Antibody edits against a bacterial nucleotidyl transferase domain

A lysine on one of the target's strands presents its positive charge beside a patch of hydrophobic side chains. The target is a bacterial polymerase nucleotidyl transferase domain-containing protein, and the binder is an antibody Fv. Every structure and binding outcome here is a computed prediction, not a measurement.

Target sequence: MLTSGEILTFLRNNKLTLKNKYFVTEIGLFGSFARDEQNENSDIDFLVIFEPDTPDLYSVEKELKEYLKNHFNREVDISAKKWINPVFKPLILKEAVYA

Starting design: VH: EVKLVESGGGLVQPGGSRKLSCAASGFTFSSYDMAWVRQAPGKGPEWVAFIFDRAGFAYYADTVTGRFTISRENAKNTLYLEMSSLRSEDTAMYYCARDLDPYYPDGIFGYWGQGTSVTVSS VL: DVVMTQTPLSLPVSLGDQASISCRSSQSLLHSDGDTYLHWYLQKPGQSPKLLIYKVSNRASGVPDRFSGSGSGTDFTLKISRVEAEDLGVYFCSQSNYGPITFGGGTKLEIK

Predicted structure:
């Protein structure tokens, strides 16, 4: 069964690809995988912060989603942000595991 | 046209529970962060809870932490607020609100529903 | 929590008047990103609040240019250059620079 550790290891090993091809500045895991509550059918939930000047973010998000889906061979959801106001940061750190 | 329609309000006794719903249409619901904001009669609005476009991250005002749960079903375009251990100070009109920009969750509530009334009374 | 204080509580006007509403915050709303997270909402009688102005001076979509916002730091003003009947209601300021997000108590714009 796929684990959060395996996902995080992949993300860490591919940080340059994520940055250079997909404009990713930060990526974290949340949802069932972050809580170690996943099963064989669980979607992988990512929180992704993109470079603020990323053009056509909808297309970039779609391409990133397909990249991750193809690697992990299961459904992926991406919460796409360009910035997170400090109001939310403490709760994000409580809920998400960053690569 | 962006449309948010709340339901599930009503009269409830102290200590009781209630689940509110907000039906969303006219936009890609799964792309937007959402909030609940309440307004007691004659008072200014009070933010209650916030949830990211994905159902894994949420946060709450101190006044409701541990008693309320915000959630969403993106496949059904629906936002929820489960309320428990209700108190008289929870009496208010409850509004579903959408953040202005899907990429910059700045707590700027660009769209509000019509509201649903919750009255907590003995 | 950041306290938002509005004055006046009630502002009686005649149609066509200028109107000016003040909002003061207990802490500076200038963020390190260079933006100031102060916003204005209008709640018309019997309706929910609607966004008018965000980040001090940016008009939301569909808001007439007779509405303008100004201010910095802790002191902010909403101006209406010529009040129309559709402008009547309660105006709220709000901040989203610090958690929790907080609102003012409101200023009721009403006919003399």
């Amino acid at each position: 069964m796929l684990t959060s550790g395996e996902i995080l290891t992949f993300l860490r090993n591919n940080k340059l690809t994520l940055k250079n091809k997909y404009f990713v500045t930060e990526i974290g895991l949340f949802g069932s995988f972050a809580r170690d509550e996943q099963n064989e059918n669980s979607d992988i939930d990512f929180l992704v912060i993109f470079e603020p000047d990323t053009p056509d973010l909808y297309s970039v998000e779609k391409e990133l989603k397909e990249y991750l889906k193809n690697h992990f061979n299961r459904e992926v959801d991406i919460s796409a942000k360009k910035w997170i106001n400090p109001v939310f940061k403490p709760l994000i750190l409580k809920e998400a595991v960053y690569a | 046209e962006v449309k948010l329609v709340e339901s599930g309000g009503g009269l409830v006794q102290p200590g009781g529970s209630r689940k509110l719903s907000c039906a969303a249409s006219g936009f890609t619901f799964s792309s937007y962060d959402m909030a609940w904001v309440r307004q007691a009669p004659g008072k200014g609005p009070e933010w209650v809870a916030f949830i990211f476009d994905r159902a894994g991250f949420a946060y709450y005002a101190d006044t409701v932490t541990g008693r309320f749960t915000i959630s969403r079903e993106n496949a059904k375009n629906t936002l929820y607020l489960e309320m428990s251990s209700l108190r008289s100070e929870d009496t208010a009109m409850y509004y579903c609100a959408r953040d202005l920009d899907p990429y910059y969750p700045d707590g700027i509530f660009g769209y509000w529903g019509q509201g649903t009334s919750v009255t907590v009374s003995s | 929590d950041v306290v938002m204080t509005q004055t006046p509580l009630s502002l009686p006007v005649s149609l066509g008047d200028q109107a000016s509403i003040s909002c003061r915050s207990s802490q500076s709303l200038l963020h390190s990103d260079g933006d100031t997270y102060l916003h204005w909402y209008l709640q018309k009688p019997g309706q929910s609040p609607k966004l008018l102005i965000y980040k001090v001076s940016n008009r939301a979509s569909g808001v007439p240019d007779r509405f303008s916002g100004s201010g910095s730091g802790t002191d902010f003003t909403l101006k209406i250059s010529r009040v129309e009947a559709e402008d009547l209601g309660v105006y709220f300021c709000s901040q989203s620079n610090y958690g929790p997000i907080t609102f003012g108590g409101g200023t009721k714009l009403e006919i003399k």

H: and L: mark the antibody's heavy and light chains, each numbered sequentially; residues without a prefix belong to the target. At the start, H:Asp33 and H:Asp53 form salt bridges with that lysine, Lys81, while H:Phe50, H:Phe52, H:Phe57 and H:Tyr59 cover the patch around Phe88. Each mutant is built on and compared with the baseline, the best design so far.

1. Is H:P105S/H:G107V harmful or helpful? Result: very helpful, the predictions suggest. In CDR-H3, H:Pro105 rests against Lys81 and Phe88, and H:Gly107 has no steady contact. The serine hydrogen-bonds to Lys81, touches Ile84 and pairs its backbone with those of Trp83 and Asn85, while the valine reaches Phe88. Serine offers a hydroxyl and a backbone NH that proline lacks, and valine adds hydrophobic surface, so either may contribute. This mutant becomes the baseline.

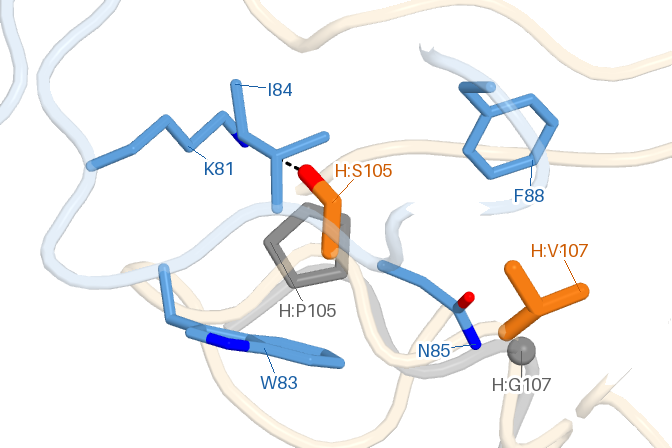
H:P105S/H:G107V near Lys81, Trp83, Asn85 and Phe88, with old side chains gray, new ones orange and target residues blue. Only one of the repeated predictions is pictured each time, with dashes for its possible hydrogen bonds; the text counts only contacts that most of the models share.

2. Is the H:F57I/H:D106Q mutant a poorer binder than the baseline? Result: yes, it is predicted to be far poorer. In the baseline, H:Phe57 of CDR-H2 lies against Phe30, Leu47, Glu95 and Ala96, and H:Asp106 of CDR-H3 makes a backbone hydrogen bond to Asn85. The mutant cannot be placed reliably, so its contacts are unknown. Isoleucine may span that surface less well than a ring. Neither edit is kept.

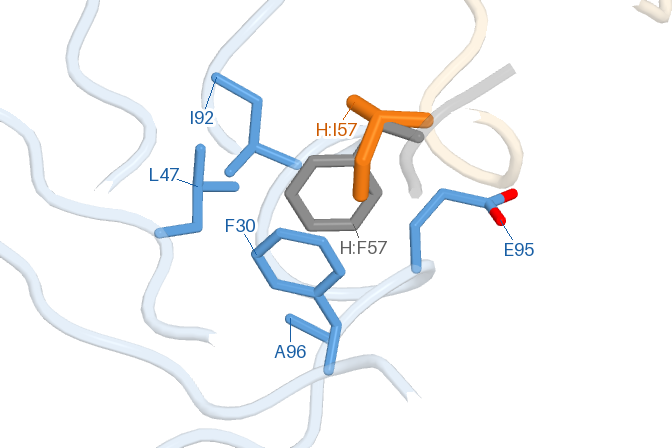
H:F57I near Phe30, Leu47, Ile92, Glu95 and Ala96.

3. What does H:Y103G/H:V107I do to the strength of the complex? Result: nothing notable is predicted. Removing the H:Tyr103 ring in CDR-H3 gives up contact with Leu57 and Ala80. The backbone bond to Trp83 also goes, but the one to Lys82 survives. H:Ile107 extends beyond Phe88 to Asn85 and Val87, so gain may offset loss, or the ring may matter little. The baseline stands.

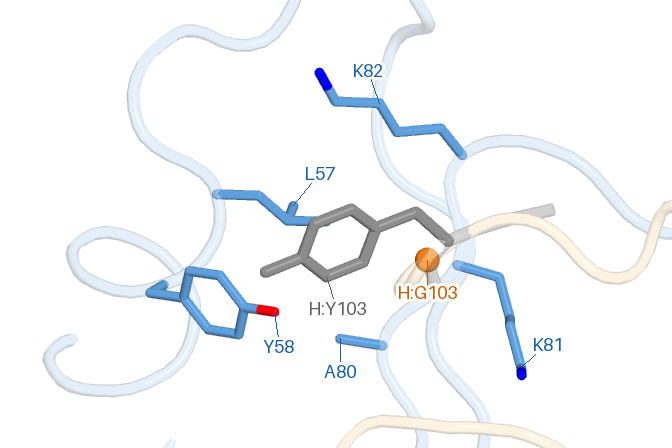
H:Y103G near Leu57, Tyr58, Ala80, Lys81 and Lys82.

4. Does H:F57Q/H:Y103R harm or help? Result: it harms predicted binding greatly. No trustworthy complex emerges. Glutamine puts a polar group where H:Phe57 meets a largely hydrophobic surface, and arginine brings positive charge to a position near Lys81 and Lys82. Since glycine is tolerated at H:103 in mutant 3, losing the tyrosine ring seems an insufficient explanation. Both edits are dropped.

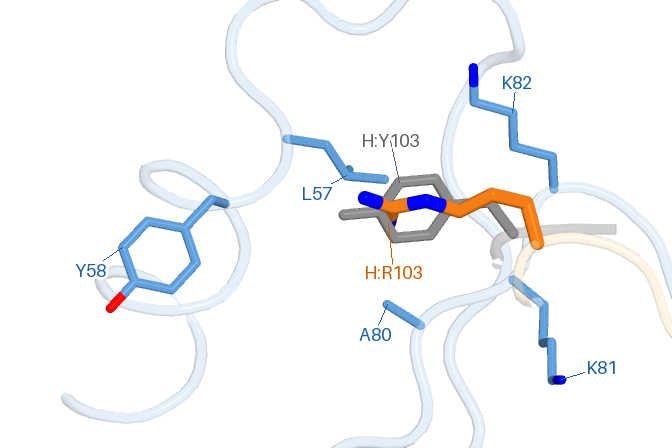
H:Y103R near Leu57, Tyr58, Ala80, Lys81 and Lys82.

5. Does H:Y59Q/H:Y104F bind more poorly than the baseline? Result: yes, much more poorly in the model. H:Tyr59 of CDR-H2 covers Phe88 and Leu91, whereas glutamine reaches only Phe88. In CDR-H3, H:Phe104 retains the tyrosine's contacts with Lys82 and Trp83. Lost hydrophobic cover on the target's helix is the likelier cause, though the edits are not tested apart. The baseline is unchanged.

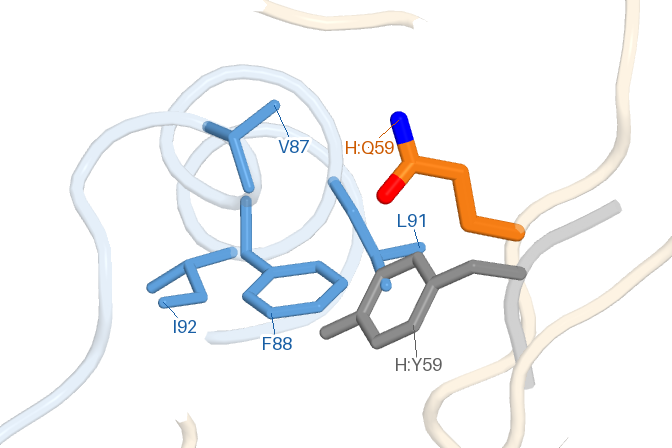
H:Y59Q near Val87, Phe88, Leu91 and Ile92.

6. How does H:F50M/H:D53R affect the strength of the complex? Result: it is predicted to weaken it sharply. In the baseline's CDR-H2, H:Phe50 touches Phe88, and H:Asp53 bonds to Ser79 and pairs with Lys81. The mutant's placement is uncertain. Arginine plausibly turns attraction to Lys81 into repulsion, and flexible methionine may replace the ring poorly. Both are discarded.

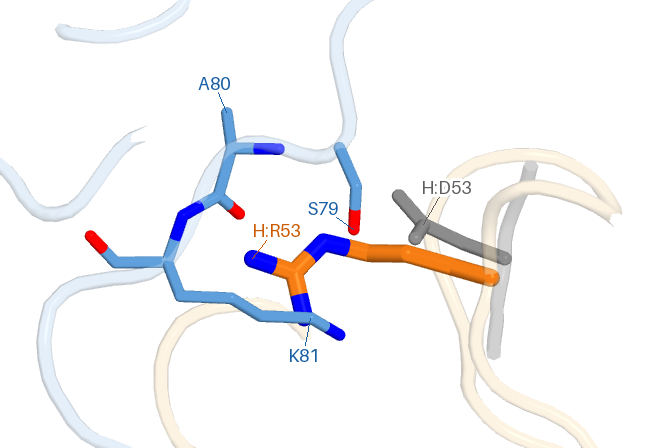
H:D53R, laid onto the earlier design's pose, near Ser79, Ala80 and Lys81.

7. Is H:S105P/L:H31Y harmful or helpful? Result: very harmful, by prediction. No dependable binding arrangement is found. Restoring proline removes the hydroxyl and NH available to H:Ser105 for bonding along the Lys81 to Asn85 stretch, a plausible cost. Tyrosine also enlarges L:His31, which touches Pro86 from CDR-L1. Neither edit carries forward.

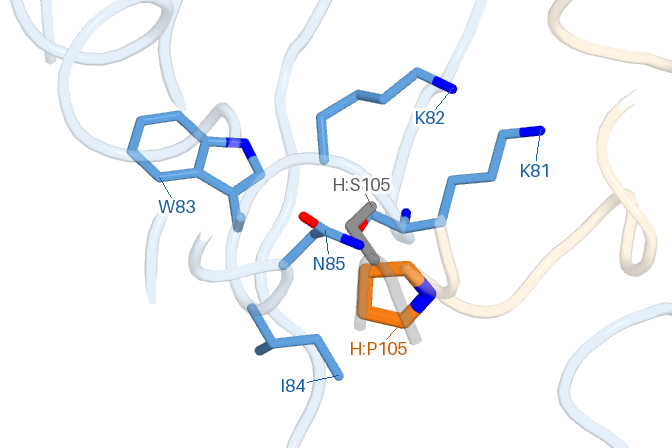
H:S105P near Lys81, Lys82, Trp83, Ile84 and Asn85.

8. Is H:R54W/H:S105K a poorer binder than the baseline? Result: yes, it is expected to be far poorer. In the baseline, H:Arg54 of CDR-H2 forms a salt bridge with Glu61, bonds to the Ile78 backbone and touches Ser79. The model cannot settle how the mutant sits. Tryptophan may be too bulky here, and lysine at H:105 would put a long, positive side chain beside Lys81. The baseline stays.

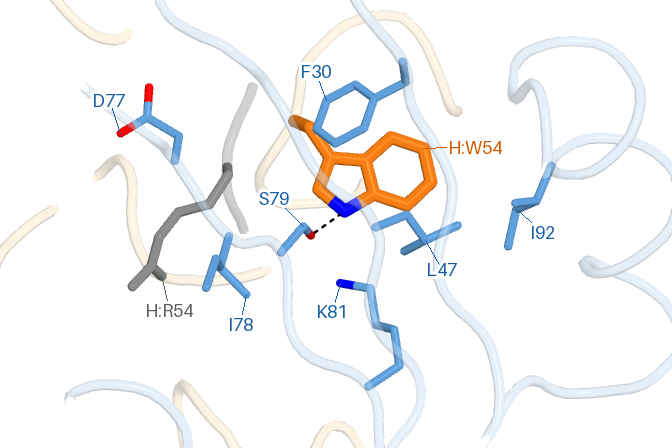
H:R54W near Phe30, Asp77, Ile78, Ser79 and Lys81.

9. What does H:R54S/H:G56A do to the strength of the complex? Result: it strengthens the modelled complex. H:Ser54 gives up the arginine's bonds to Glu61 and Ile78 but still touches Ser79. Nearby in CDR-H2, H:Gly56 only grazes Phe30, whereas alanine sets a methyl group against it. H:Ser105 also gains contact with Phe88, and L:Tyr37 with Asn85. Small side chains may fit this strand edge better, and the salt bridge appears dispensable. This is the new baseline.

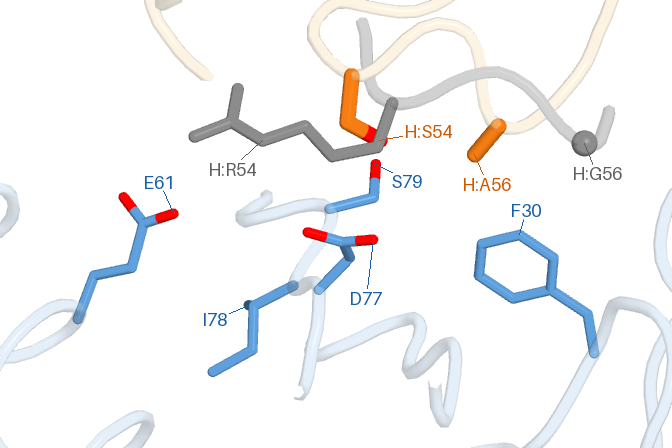
H:R54S/H:G56A near Phe30, Glu61, Asp77, Ile78 and Ser79.

10. Is H:A56P/H:Y103I a help or a harm? Result: a large harm to predicted binding. The baseline has H:Ala56 against Phe30 and H:Tyr103 against Leu57, Ala80 and Lys81, but the mutant yields no credible arrangement. Proline may distort the CDR-H2 turn, and branched isoleucine may disturb the backbone pairing with Lys82 that both tyrosine and glycine allow. Neither is retained.

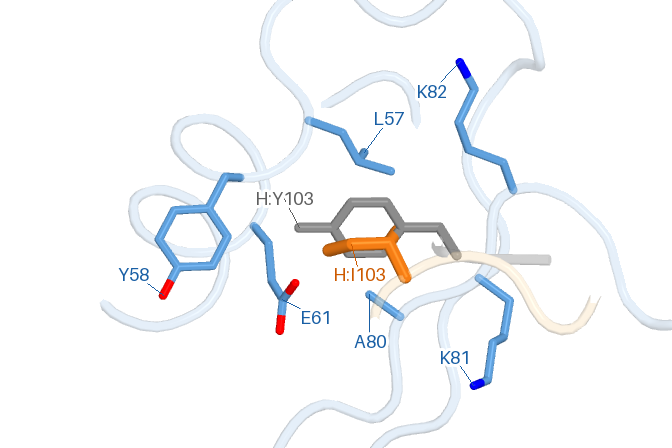
H:A56P's partner edit, H:Y103I, near Leu57, Tyr58, Ala80, Lys81 and Lys82.

11. Does H:F50I/L:G99Q bind less well than the baseline? Result: yes, far less well by prediction. Its position on the target is unresolved. Isoleucine removes the H:Phe50 ring from Phe88, and glutamine adds bulk in CDR-L3 where L:Gly99 just brushes Val87. Either lost aromatic contact or crowding could be responsible. The baseline holds.

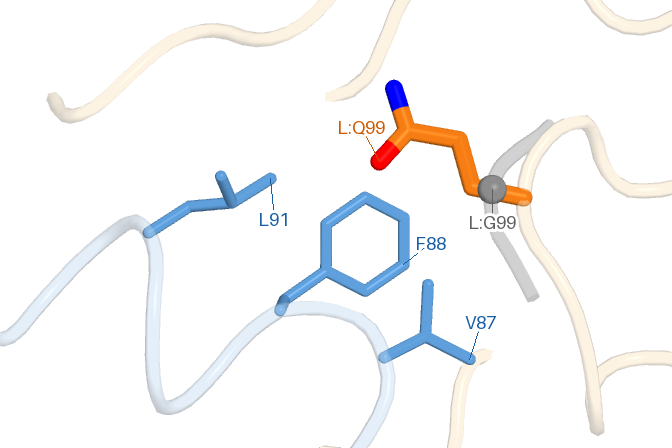
L:G99Q near Val87, Phe88 and Leu91.

12. What effect does H:Y104N/L:H31Y have on the complex? Result: it is predicted to strengthen it. H:Tyr104 leans on Lys82 and Trp83, but asparagine only skims them and Lys81. L:Tyr31 loses the histidine's steady contact with Pro86. Elsewhere, H:Phe57 shifts from Glu95 onto Phe88 and Leu91, while H:Asp53 comes near the like-charged Glu61. The edited residues' own contacts do not explain the gain, although the shift of H:Phe57 might. Because L:H31Y is tolerated here, proline looks the likelier problem in mutant 7. Both edits join the baseline.

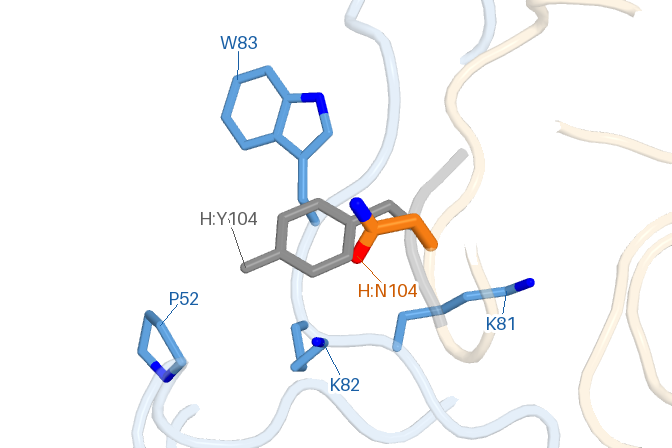
H:Y104N near Pro52, Lys81, Lys82 and Trp83.

13. Is H:D106W/L:Y98W harmful or helpful? Result: decidedly harmful in the predictions. H:Trp106 keeps the aspartate's backbone bond to Asn85 and adds contact with Trp83. In CDR-L3, L:Trp98 is as marginal to Val87 as the tyrosine it replaces. CDR-H2 contacts rearrange, with H:Phe52 leaving Leu47 for Ile92, but these changes do not clearly account for so large a drop. The edits are set aside.

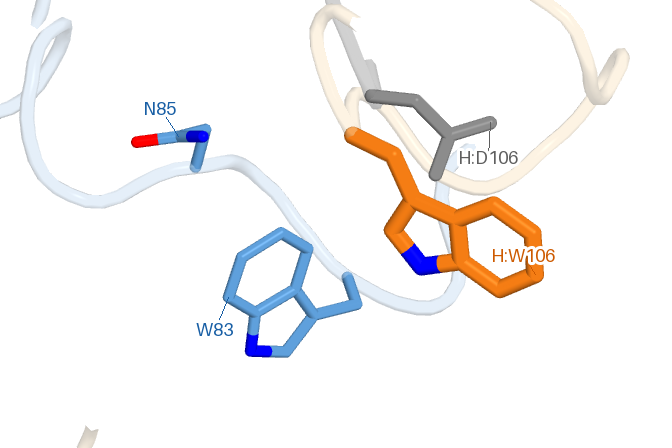
H:D106W near Trp83 and Asn85.

14. Is H:D53N/L:D33E a poorer binder than the baseline? Result: no, it is predicted to be about equivalent. H:Asn53 trades the salt bridge with Lys81 for a hydrogen bond and keeps a bond to the Ala80 backbone. It loses Ser79 but removes the like-charge encounter with Glu61, so the effects may cancel. In CDR-L1, L:Asp33 scarcely reaches Trp83 and Pro86, and glutamate makes no lasting contact. The baseline remains.

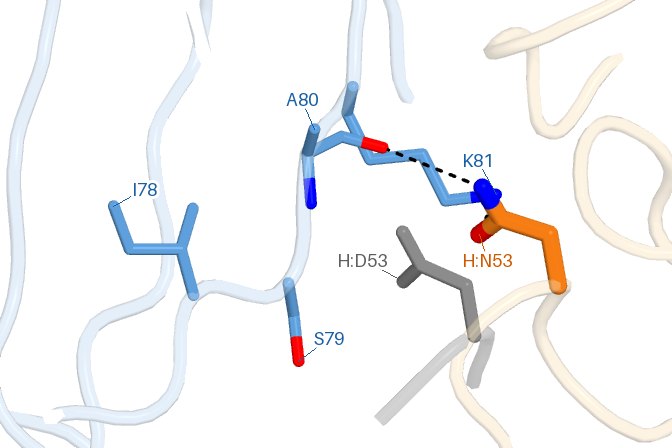
H:D53N near Ile78, Ser79, Ala80 and Lys81.

15. What does H:D33W/H:F50L do to the strength of the complex? Result: it greatly weakens the modelled complex. In CDR-H1, tryptophan replaces the H:Asp33 salt bridge to Lys81 with nonpolar contact to Lys81, Ile84, Phe88 and Ile92. H:Leu50 still touches Phe88, but H:Phe52 loses Leu47, Lys81 and Phe88. The large ring seems to displace a useful neighbor while depriving Lys81 of a charge partner, and the lost H:Phe50 ring may add to the cost. Neither edit is kept.

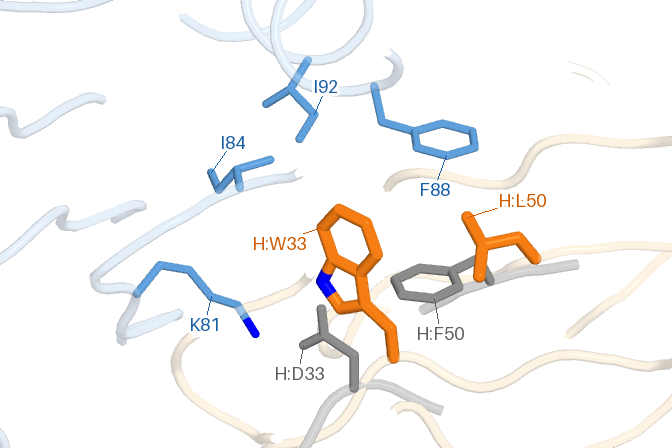
H:D33W/H:F50L near Lys81, Ile84, Phe88 and Ile92.

The best design overall is mutant 12, carrying H:R54S/H:G56A/H:Y104N/H:P105S/H:G107V/L:H31Y. It is predicted to bind far better than the start, with a confidently modelled interface.

Final design: VH: EVKLVESGGGLVQPGGSRKLSCAASGFTFSSYDMAWVRQAPGKGPEWVAFIFDSAAFAYYADTVTGRFTISRENAKNTLYLEMSSLRSEDTAMYYCARDLDPYNSDVIFGYWGQGTSVTVSS VL: DVVMTQTPLSLPVSLGDQASISCRSSQSLLYSDGDTYLHWYLQKPGQSPKLLIYKVSNRASGVPDRFSGSGSGTDFTLKISRVEAEDLGVYFCSQSNYGPITFGGGTKLEIK

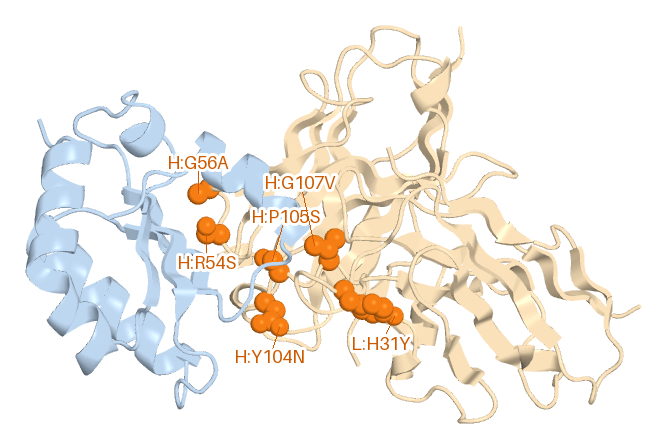
The whole final complex, with the target pale blue, the binder pale orange and side chains that differ from the start as orange spheres.

What does this target want? With the caution that every edit is tested in a pair, the predictions favor acidic or hydrogen-bonding partners around Lys81: aspartate at H:33, aspartate or asparagine at H:53, and serine at H:105, whose backbone also pairs with Trp83 and Asn85. For the surface formed by Phe30, Leu47, Phe88, Leu91 and Ile92, they favor aromatic rings at H:50, H:52, H:57 and H:59, supported by valine or isoleucine at H:107. Small residues suit H:54 and H:56, beside Ser79 and Phe30. H:103 pairs with Lys82 through its backbone, and the rings at H:103 and H:104 appear negotiable. The predictions argue against positive charge near Lys81, proline at H:56 or H:105, replacing the CDR-H2 rings or H:Asp106, and adding tryptophan simply to gain contact.